Scientist: The target is a VapC-family toxin from the archaeon Candidatus Pacearchaeota, possibly only one domain of it. VapC proteins are typically RNA-cutting toxins held in check by a partner antitoxin. The binder is a nanobody, and both chains are numbered sequentially from their first residue.
Target sequence: MEDSVCLDTDILIDLLRNKQEVVKWINENQEKVTLATTIINVFELYCGIYNYEFPEKKIEAVEELLSTLIILDLSLDIVQNASKEYGKLRKEGQLIGNEDLLIGATAFSAGFVLKTNNKKHFERIKGLKLI
Starting design: QVQLVESGGGLVQPGGSLRLSCVDSRSLEGVLGSNWYRQAPGKERELVAALKIGNRKKYADSVKGRFTISRDNAKNTVYLQMRDLKPEDTAVYYCNLFYFDEDEDEPWGQGTQVTVSS

This is the structural model for those sequences.
């Protein structure tokens, strides 16, 4: 369970901002835990960066960070499963954002626990473990 | 107003030690990268040491094993501990801080002179 941890976008941003709580967690766990993020999280990071006038150093920082992580890809099966979850949540009036749904489905499919500051949204995804 | 101040330079004999300090009026909490550069007369500025994401350290080959970069967040200070100094280390040393949220080039301070006289 704790052997594989997927980092949500907000955790990646906290790390890029050198938030000490997150840095400490990474340093204590990086030798014991497989760390990953999803391709959707990568997309969100780059979207934020390309709004800057001088993005080059930010791109370098993100590339360095991503080089230490497994990047979990989307697949047809993941998309189909996420779409089924979308339908369930819609019927229950509990929809979450499409990106969060895809992130959660990707982490779940790969057997990863998702580390996020946004547990309220992700707890709606059945079977996904959060930290 | 000066936001970045290097200090700790001076005149030292070969084999000696100095500890350089880099202080920013802003909190280091948001600093992702911390770099030390040096520039000798007639030469280009070169990277000497960097503190990167996850506190990973990178050093120029010429200083590996002799220089150590570190950070003290409580004192808002980045350090460059220099040991076994050589005449070739004579230069003005500059600190440079990278904040991920800033949309500008890293600001340069005035630097601190290190002179290693034989």
């Amino acid at each position: 369970m704790e052997d594989s941890v997927c980092l949500d976008t907000d955790i990646l941003i906290d790390l890029l901002r050198n938030k000490q709580e997150v840095v400490k967690w990474i340093n204590e766990n990086q030798e014991k835990v497989t760390l990953a993020t999803t391709i959707i999280n990568v997309f969100e990071l780059y979207c934020g960066i390309y709004n800057y006038e001088f993005p080059e150093k930010k791109i370098e920082a993100v590339e360095e960070l991503l080089s230490t992580l497994i990047i979990l890809d989307l697949s047809l099966d993941i998309v189909q499963n996420a779409s089924k979850e979308y339908g369930k949540l819609r019927k229950e009036g509990q929809l979450i954002g499409n990106e969060d749904l895809l992130i959660g489905a990707t982490a779940f499919s790969a057997g990863f626990v998702l580390k996020t500051n946004n547990k309220k949204h992700f707890e709606r995804i059945k079977g996904l473990k959060l930290i | 107003q000066v936001q970045l101040v290097e200090s700790g330079g001076g005149l030292v004999q070969p084999g000696g030690s100095l500890r350089l300090s880099c202080v920013d009026s802003r909190s280091l909490e948001g600093v992702l990268g911390s770099n030390w550069y040096r520039q000798a007369p007639g030469k280009e500025r070169e990277l000497v040491a960097a503190l990167k994401i996850g506190n990973r350290k990178k050093y120029a080959d010429s200083v590996k094993g002799r220089f150590t970069i570190s950070r003290d967040n409580a004192k808002n200070t980045v350090y460059l501990q220099m040991r076994d100094l050589k005449p070739e280390d004579t230069a003005v040393y500059y600190c440079n801080l990278f904040y991920f949220d800033e949309d500008e080039d890293e600001p340069w301070g005035q630097g601190t002179q290190v002179t290693v006289s034989s």
How does the starting design sit?

Colleague: All three of its loops touch the target. In CDR1, Val31 makes a backbone hydrogen bond to the target's Asn18, and Leu32 rests against its Leu16. In CDR2, Ile53 sits among the target's Leu15, Leu16, Glu64 and Leu65, while Lys52 and Arg56 meet Glu64. In CDR3, Phe98 and Phe100 cover a patch around the target's Lys58, Asp101 pairs with its Arg17, and Asp103 reaches its Tyr52–Phe54 loop. These structures, and every verdict on binding that follows, are computed, not measured.

Scientist: Start with D101W/D103N. The binder's Asp101 has a salt bridge with the target's Arg17, and Asp103 hydrogen-bonds to the backbone of Glu53 and Phe54. How do the edits affect binding?

Colleague: Binding is predicted to suffer badly, so the starting design stays. The model settles on no trustworthy placement for either new residue. Losing the negative charge opposite Arg17 may contribute, but the two edits can't be separated.

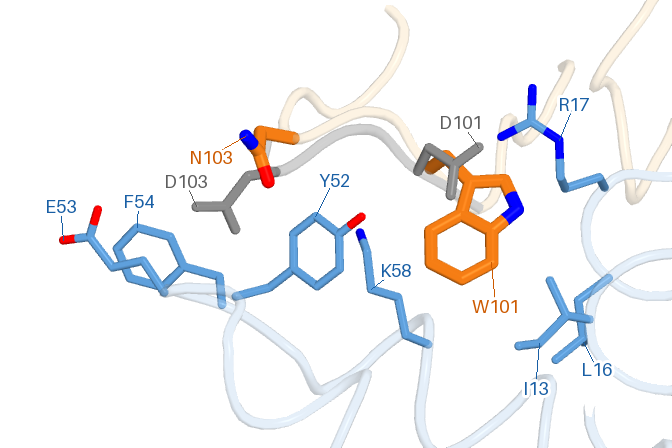
Close-up of D101W and D103N, old side chains gray, new ones orange, and target residues, including Arg17, Glu53 and Phe54, blue. Throughout, dashed lines are the polar contacts of just the one model drawn; the text follows the consensus of the predictions, so the two can differ.

Scientist: Next, G54I in CDR2. Gly54 only grazes the target's Asn27. Is the result a stronger or weaker binder?

Colleague: Stronger, by prediction, and G54I becomes part of the working design. Ile54 now rests against the target's Ile26, probably a gain in greasy contact that glycine can't offer. It outweighs some losses, including the salt bridge between the binder's Arg56 and the target's Glu64.

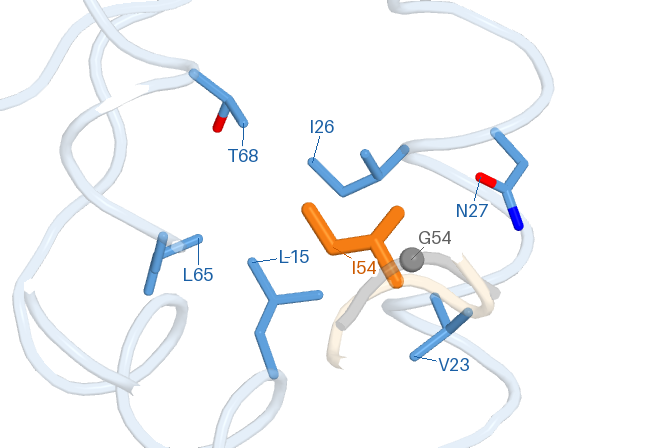
Close-up of G54I with target residues including Leu15, Ile26 and Leu65.

Scientist: Stay there and try I54Q, replacing the side chain that meets Ile26. Is binding impaired?

Colleague: Yes, the prediction is impaired binding, and Ile54 stays. Gln54 makes only passing contact with the target's Ile26, Leu65 and Thr68. A polar side chain is likely a poorer match for this largely nonpolar spot.

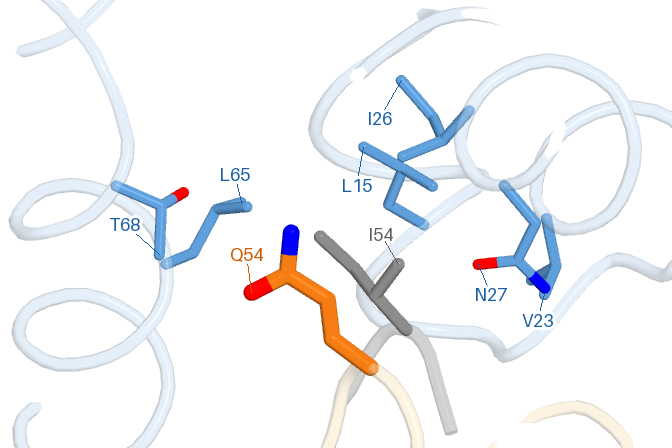
Close-up of I54Q with target residues including Ile26, Leu65 and Thr68.

Scientist: Now E29Y/D101S. Glu29 pairs with the target's Lys19, and Asp101 with its Arg17. Does the variant leave affinity intact?

Colleague: No, affinity is predicted to drop sharply, and the working design is unchanged. Neither replacement gets a placement worth trusting. Both edits remove an acid facing a basic target residue, which may be the trouble, though their shares are unknown.

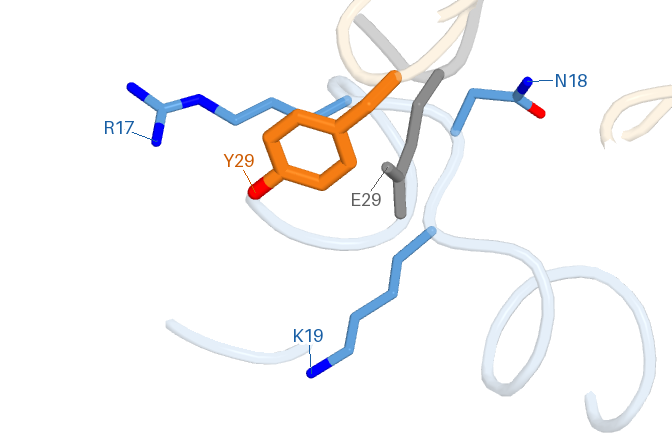
Close-up of E29Y with the target's Arg17, Asn18 and Lys19.

Scientist: What about I53V? Ile53 touches the target's Leu15, Leu16, Glu64 and Leu65. Does trimming it disrupt the association?

Colleague: No, the association is predicted to improve, and I53V is carried forward. Val53 gives up Leu15 but keeps the other three. Its neighbor Ile54 picks up Leu15, and Arg56 regains its salt bridge with Glu64. Perhaps the smaller side chain lets its neighbors settle better.

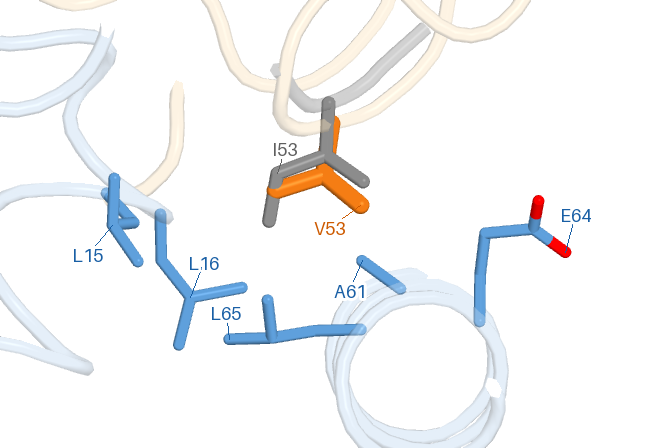
Close-up of I53V with target residues including Leu15, Leu16, Glu64 and Leu65.

Scientist: Then F98W/F100W in CDR3. Phe98 lies on the target's Lys57 and Lys58; Phe100 covers Leu16, Arg17 and Lys58. What happens to binding?

Colleague: It is predicted to weaken, so both phenylalanines stay. Yet the contacts grow: Trp98 adds the target's Ala61, and Trp100 adds Ile49 and Val62. The contacts don't explain this result.

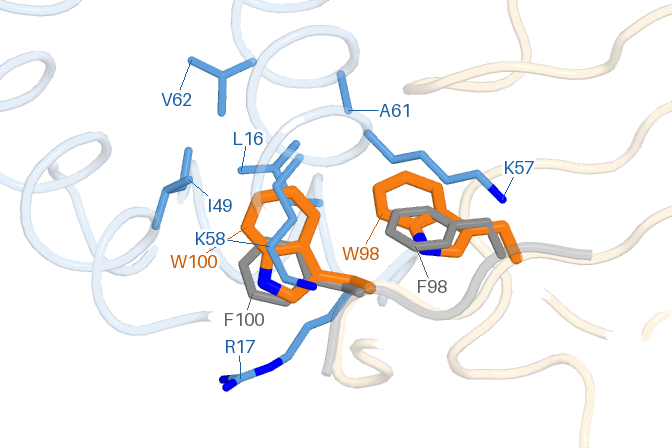
Close-up of F98W and F100W with target residues including Leu16, Lys57, Lys58 and Val62.

Scientist: Try G30S/D103N. Gly30 grazes the target's Arg17. Asp103 touches Tyr52, Glu53 and Phe54, with hydrogen bonds to the backbone of the last two, despite sitting near Glu53's like charge. Stronger or weaker?

Colleague: Weaker, according to the prediction, and neither edit is kept. Ser30 merely brushes Arg17 and Asn18, while Asn103 holds no steady contact with the target. Easing the charge clash with Glu53 evidently doesn't make up for whatever is lost, perhaps including those hydrogen bonds.

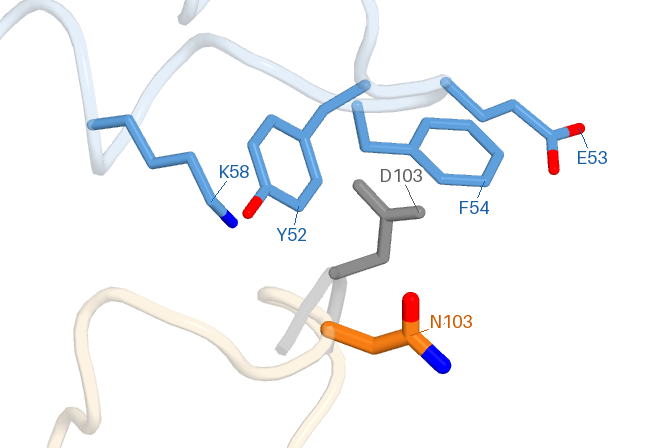
Close-up of D103N with the target's Tyr52, Glu53, Phe54 and Lys58.

Scientist: Consider I54P/E102L. Ile54 rests on the target's Leu15 and Ile26; Glu102 uses its backbone to hydrogen-bond to Lys58. Is binding impaired?

Colleague: Yes, severely, in the prediction, and the working design stands. The model can't place either new residue reliably. Proline's rigidity may upset the CDR2 loop, but E102L could share the blame.

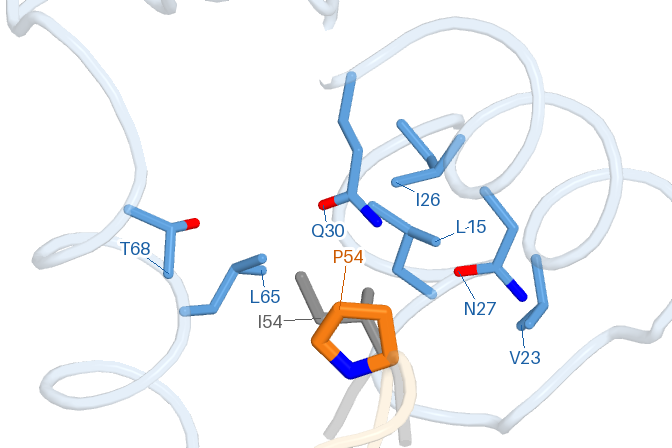
Close-up of I54P with target residues including Leu15, Ile26 and Thr68.

Scientist: Now L32T/F100W. Leu32 touches the target's Leu16, Lys58 and Ala61, and Phe100 covers Leu16, Arg17 and Lys58. Does affinity stay intact?

Colleague: No, it is predicted to increase, and both edits join the working design. Thr32 keeps Leu16 and adds a hydrogen bond to its backbone. Trp100 gains Ile49 and Val62 while its own backbone still bonds to Lys58. The new polar contact and the larger aromatic surface may both help, but nothing here isolates either.

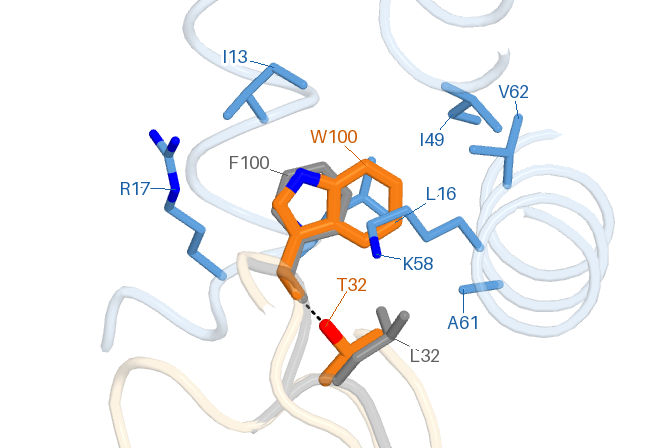
Close-up of L32T and F100W with target residues including Leu16, Ile49, Lys58 and Val62.

Scientist: V31Y next. Val31 contributes a backbone hydrogen bond to the target's Asn18. Does the edit disrupt the association?

Colleague: Yes, it is predicted to, so valine stays. Tyr31 only skims Asn18 and that backbone bond disappears, though the binder's Leu28 forms one to the same residue. The added bulk seems to buy no useful contact.

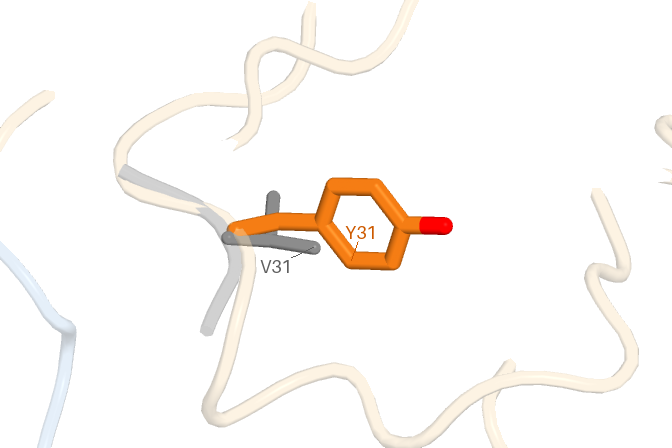
Close-up of V31Y, with no target residue close enough to be drawn.

Scientist: How does I54P/N55Y fare? Ile54 still rests on the target's Leu15 and Ile26, and Asn55 lightly touches Asn18, Val23 and Asn27.

Colleague: Binding is predicted to suffer greatly, and both edits are dropped. Pro54 shifts to the target's Val23. Tyr55 does find Ile26 and a hydrogen bond to Thr68, but Val53 loses Glu64. Losing isoleucine's contacts may outweigh what the tyrosine gains, though the pair leaves that open.

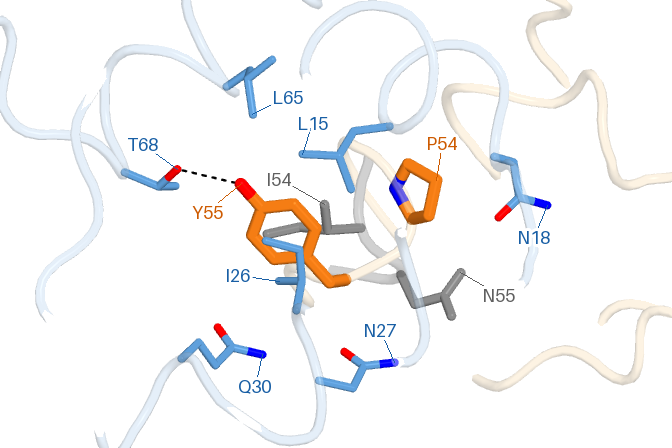
Close-up of I54P and N55Y with target residues including Leu15, Ile26 and Thr68.

Scientist: Take G30V alone, where glycine just grazes the target's Arg17. A stronger binder or a weaker one?

Colleague: Weaker, the model predicts, so Gly30 remains. Val30 brushes Arg17 and Asn18, and the binder's Asn96 even gains a hydrogen bond to the target's Lys57. Nothing in the contacts accounts for the loss.

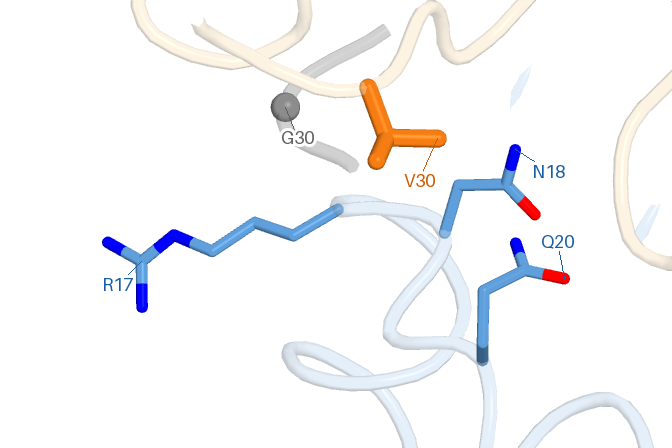
Close-up of G30V with the target's Arg17, Asn18 and Gln20.

Scientist: And N96F/D101Y? Asn96 lightly touches the target's Lys57, while Asp101 holds its salt bridge with Arg17. Is binding impaired?

Colleague: Yes, it is predicted to be, and the working design is unchanged. Phe96 and Tyr101 do lie against Lys57 and Arg17 respectively. But the salt bridge to Arg17 is gone, as is the one between the binder's Asp105 and Lys57. Aromatic contact probably doesn't replace those charge pairs.

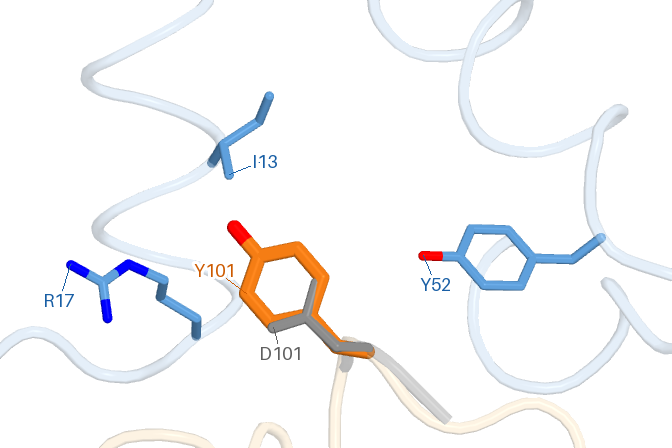
Close-up of D101Y with the target's Ile13, Arg17 and Tyr52.

Scientist: Back to CDR2 with I54F, replacing the isoleucine on the target's Leu15 and Ile26. Does affinity hold?

Colleague: No, it is predicted to fall, and Ile54 is retained. Phe54 keeps both contacts and adds Leu65 and Thr68, but the neighboring Val53 loses Leu16. The ring may be too large to fit without disturbing its surroundings.

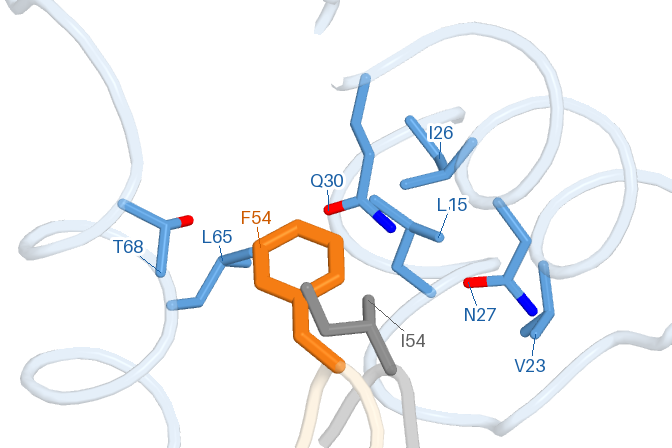
Close-up of I54F with target residues including Leu15, Ile26, Leu65 and Thr68.

Scientist: T32I/N96Y, then. Thr32 hydrogen-bonds to the backbone of the target's Leu16, and Asn96 lightly touches Lys57. Is the association disrupted?

Colleague: Yes, strongly, by prediction; neither edit is kept. Ile32 touches Leu16 and Ala61 but cannot make threonine's side-chain hydrogen bond. Tyr96 finds no steady partner, and Asp105 loses its salt bridge with Lys57. Either edit could be responsible.

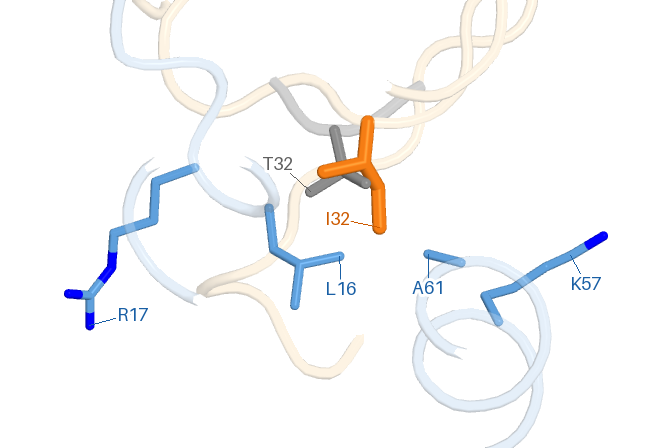
Close-up of T32I with the target's Leu16, Arg17, Lys57 and Ala61.

Scientist: What does L28A do to binding? Leu28 barely reaches the target's Asn18.

Colleague: Binding is predicted to be essentially unaltered, and the edit isn't carried forward. Ala28 has no steady contact, while the binder's Asn73 gains hydrogen bonds to the target's Asn18 and Gln20. So little rested on the leucine side chain that trimming it probably costs little.

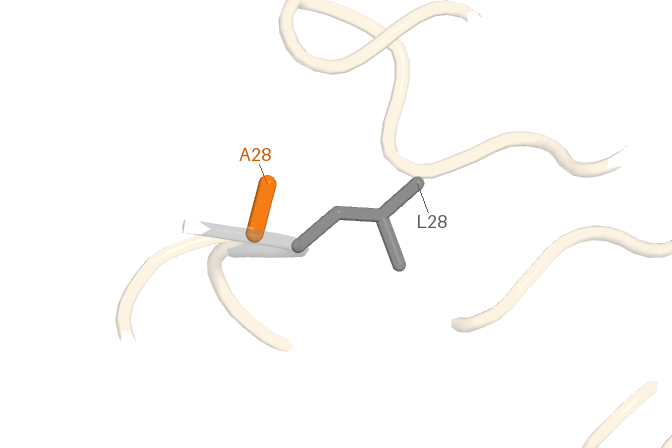
Close-up of L28A, with no target residue close enough to be drawn.

Scientist: Consider G33Q/F98W. Gly33 has no steady contact, and Phe98 lies on the target's Lys57 and Lys58. Stronger or weaker?

Colleague: Stronger, in the prediction, and both edits enter the working design. Trp98 keeps Lys57 and trades Lys58 for Glu60; Gln33 still touches nothing steadily. Elsewhere, the binder's Lys52 gains a salt bridge with the target's Glu64. The broader aromatic ring may help, but the gain belongs to the pair.

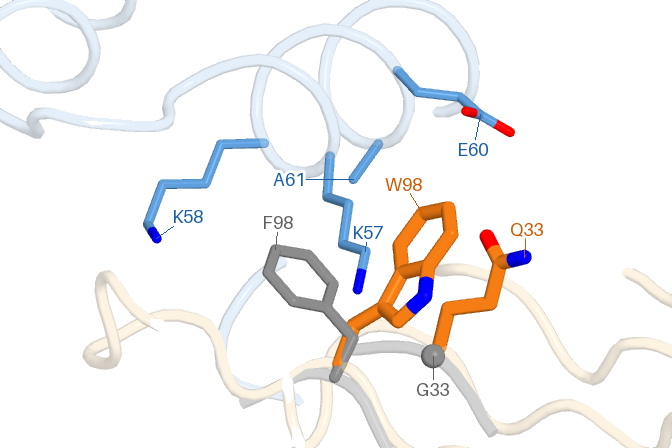
Close-up of G33Q and F98W with the target's Lys57, Lys58, Glu60 and Ala61.

Scientist: Which design is best overall?

Colleague: This last one, carrying L32T/G33Q/I53V/G54I/F98W/F100W. It is predicted to bind far better than the starting design, with a confidently modelled interface.
Final design: QVQLVESGGGLVQPGGSLRLSCVDSRSLEGVTQSNWYRQAPGKERELVAALKVINRKKYADSVKGRFTISRDNAKNTVYLQMRDLKPEDTAVYYCNLWYWDEDEDEPWGQGTQVTVSS

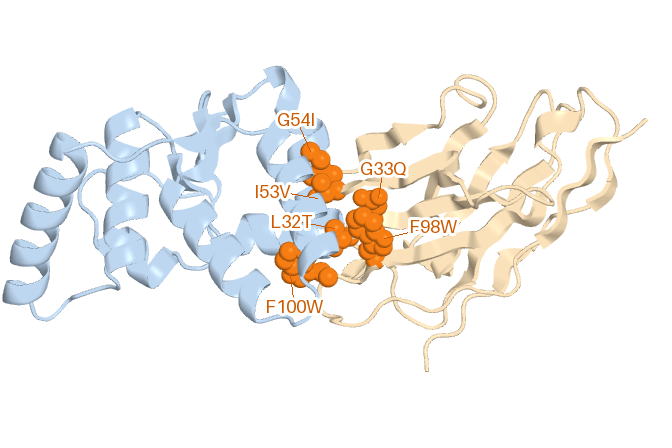
The whole final complex, target pale blue and binder pale orange, with the side chains that differ from the start as orange spheres.

Scientist: So what does this target want from a binder?

Colleague: The predictions favor a mid-sized, nonpolar side chain at position 54, against the target's Leu15 and Ile26. Isoleucine beats glycine, glutamine and phenylalanine there, and both proline variants do badly, though each carries a second edit. Next door, valine beats isoleucine at 53.

They also favor acids facing the target's basic residues. Every variant that replaces Asp101, opposite Arg17, is predicted to be worse, and so is every one that replaces Asp103, beside the Tyr52–Phe54 loop. All of those carry a partner edit, so the evidence is suggestive. Lys52 and Arg56 supply the opposite charge for the target's Glu64.

At 98 and 100, broad aromatics suit the patch around Lys57, Lys58 and Val62. Tryptophan at both fails in an earlier background yet sits in the best design, so context matters. Threonine at 32 can bond to Leu16's backbone, but its own effect is never isolated.

Finally, avoid bulk at 30 and 31: G30V and V31Y each weaken predicted binding on their own. Position 28 looks tolerant, at least of alanine. And more contacts don't guarantee a better prediction, as I54F shows.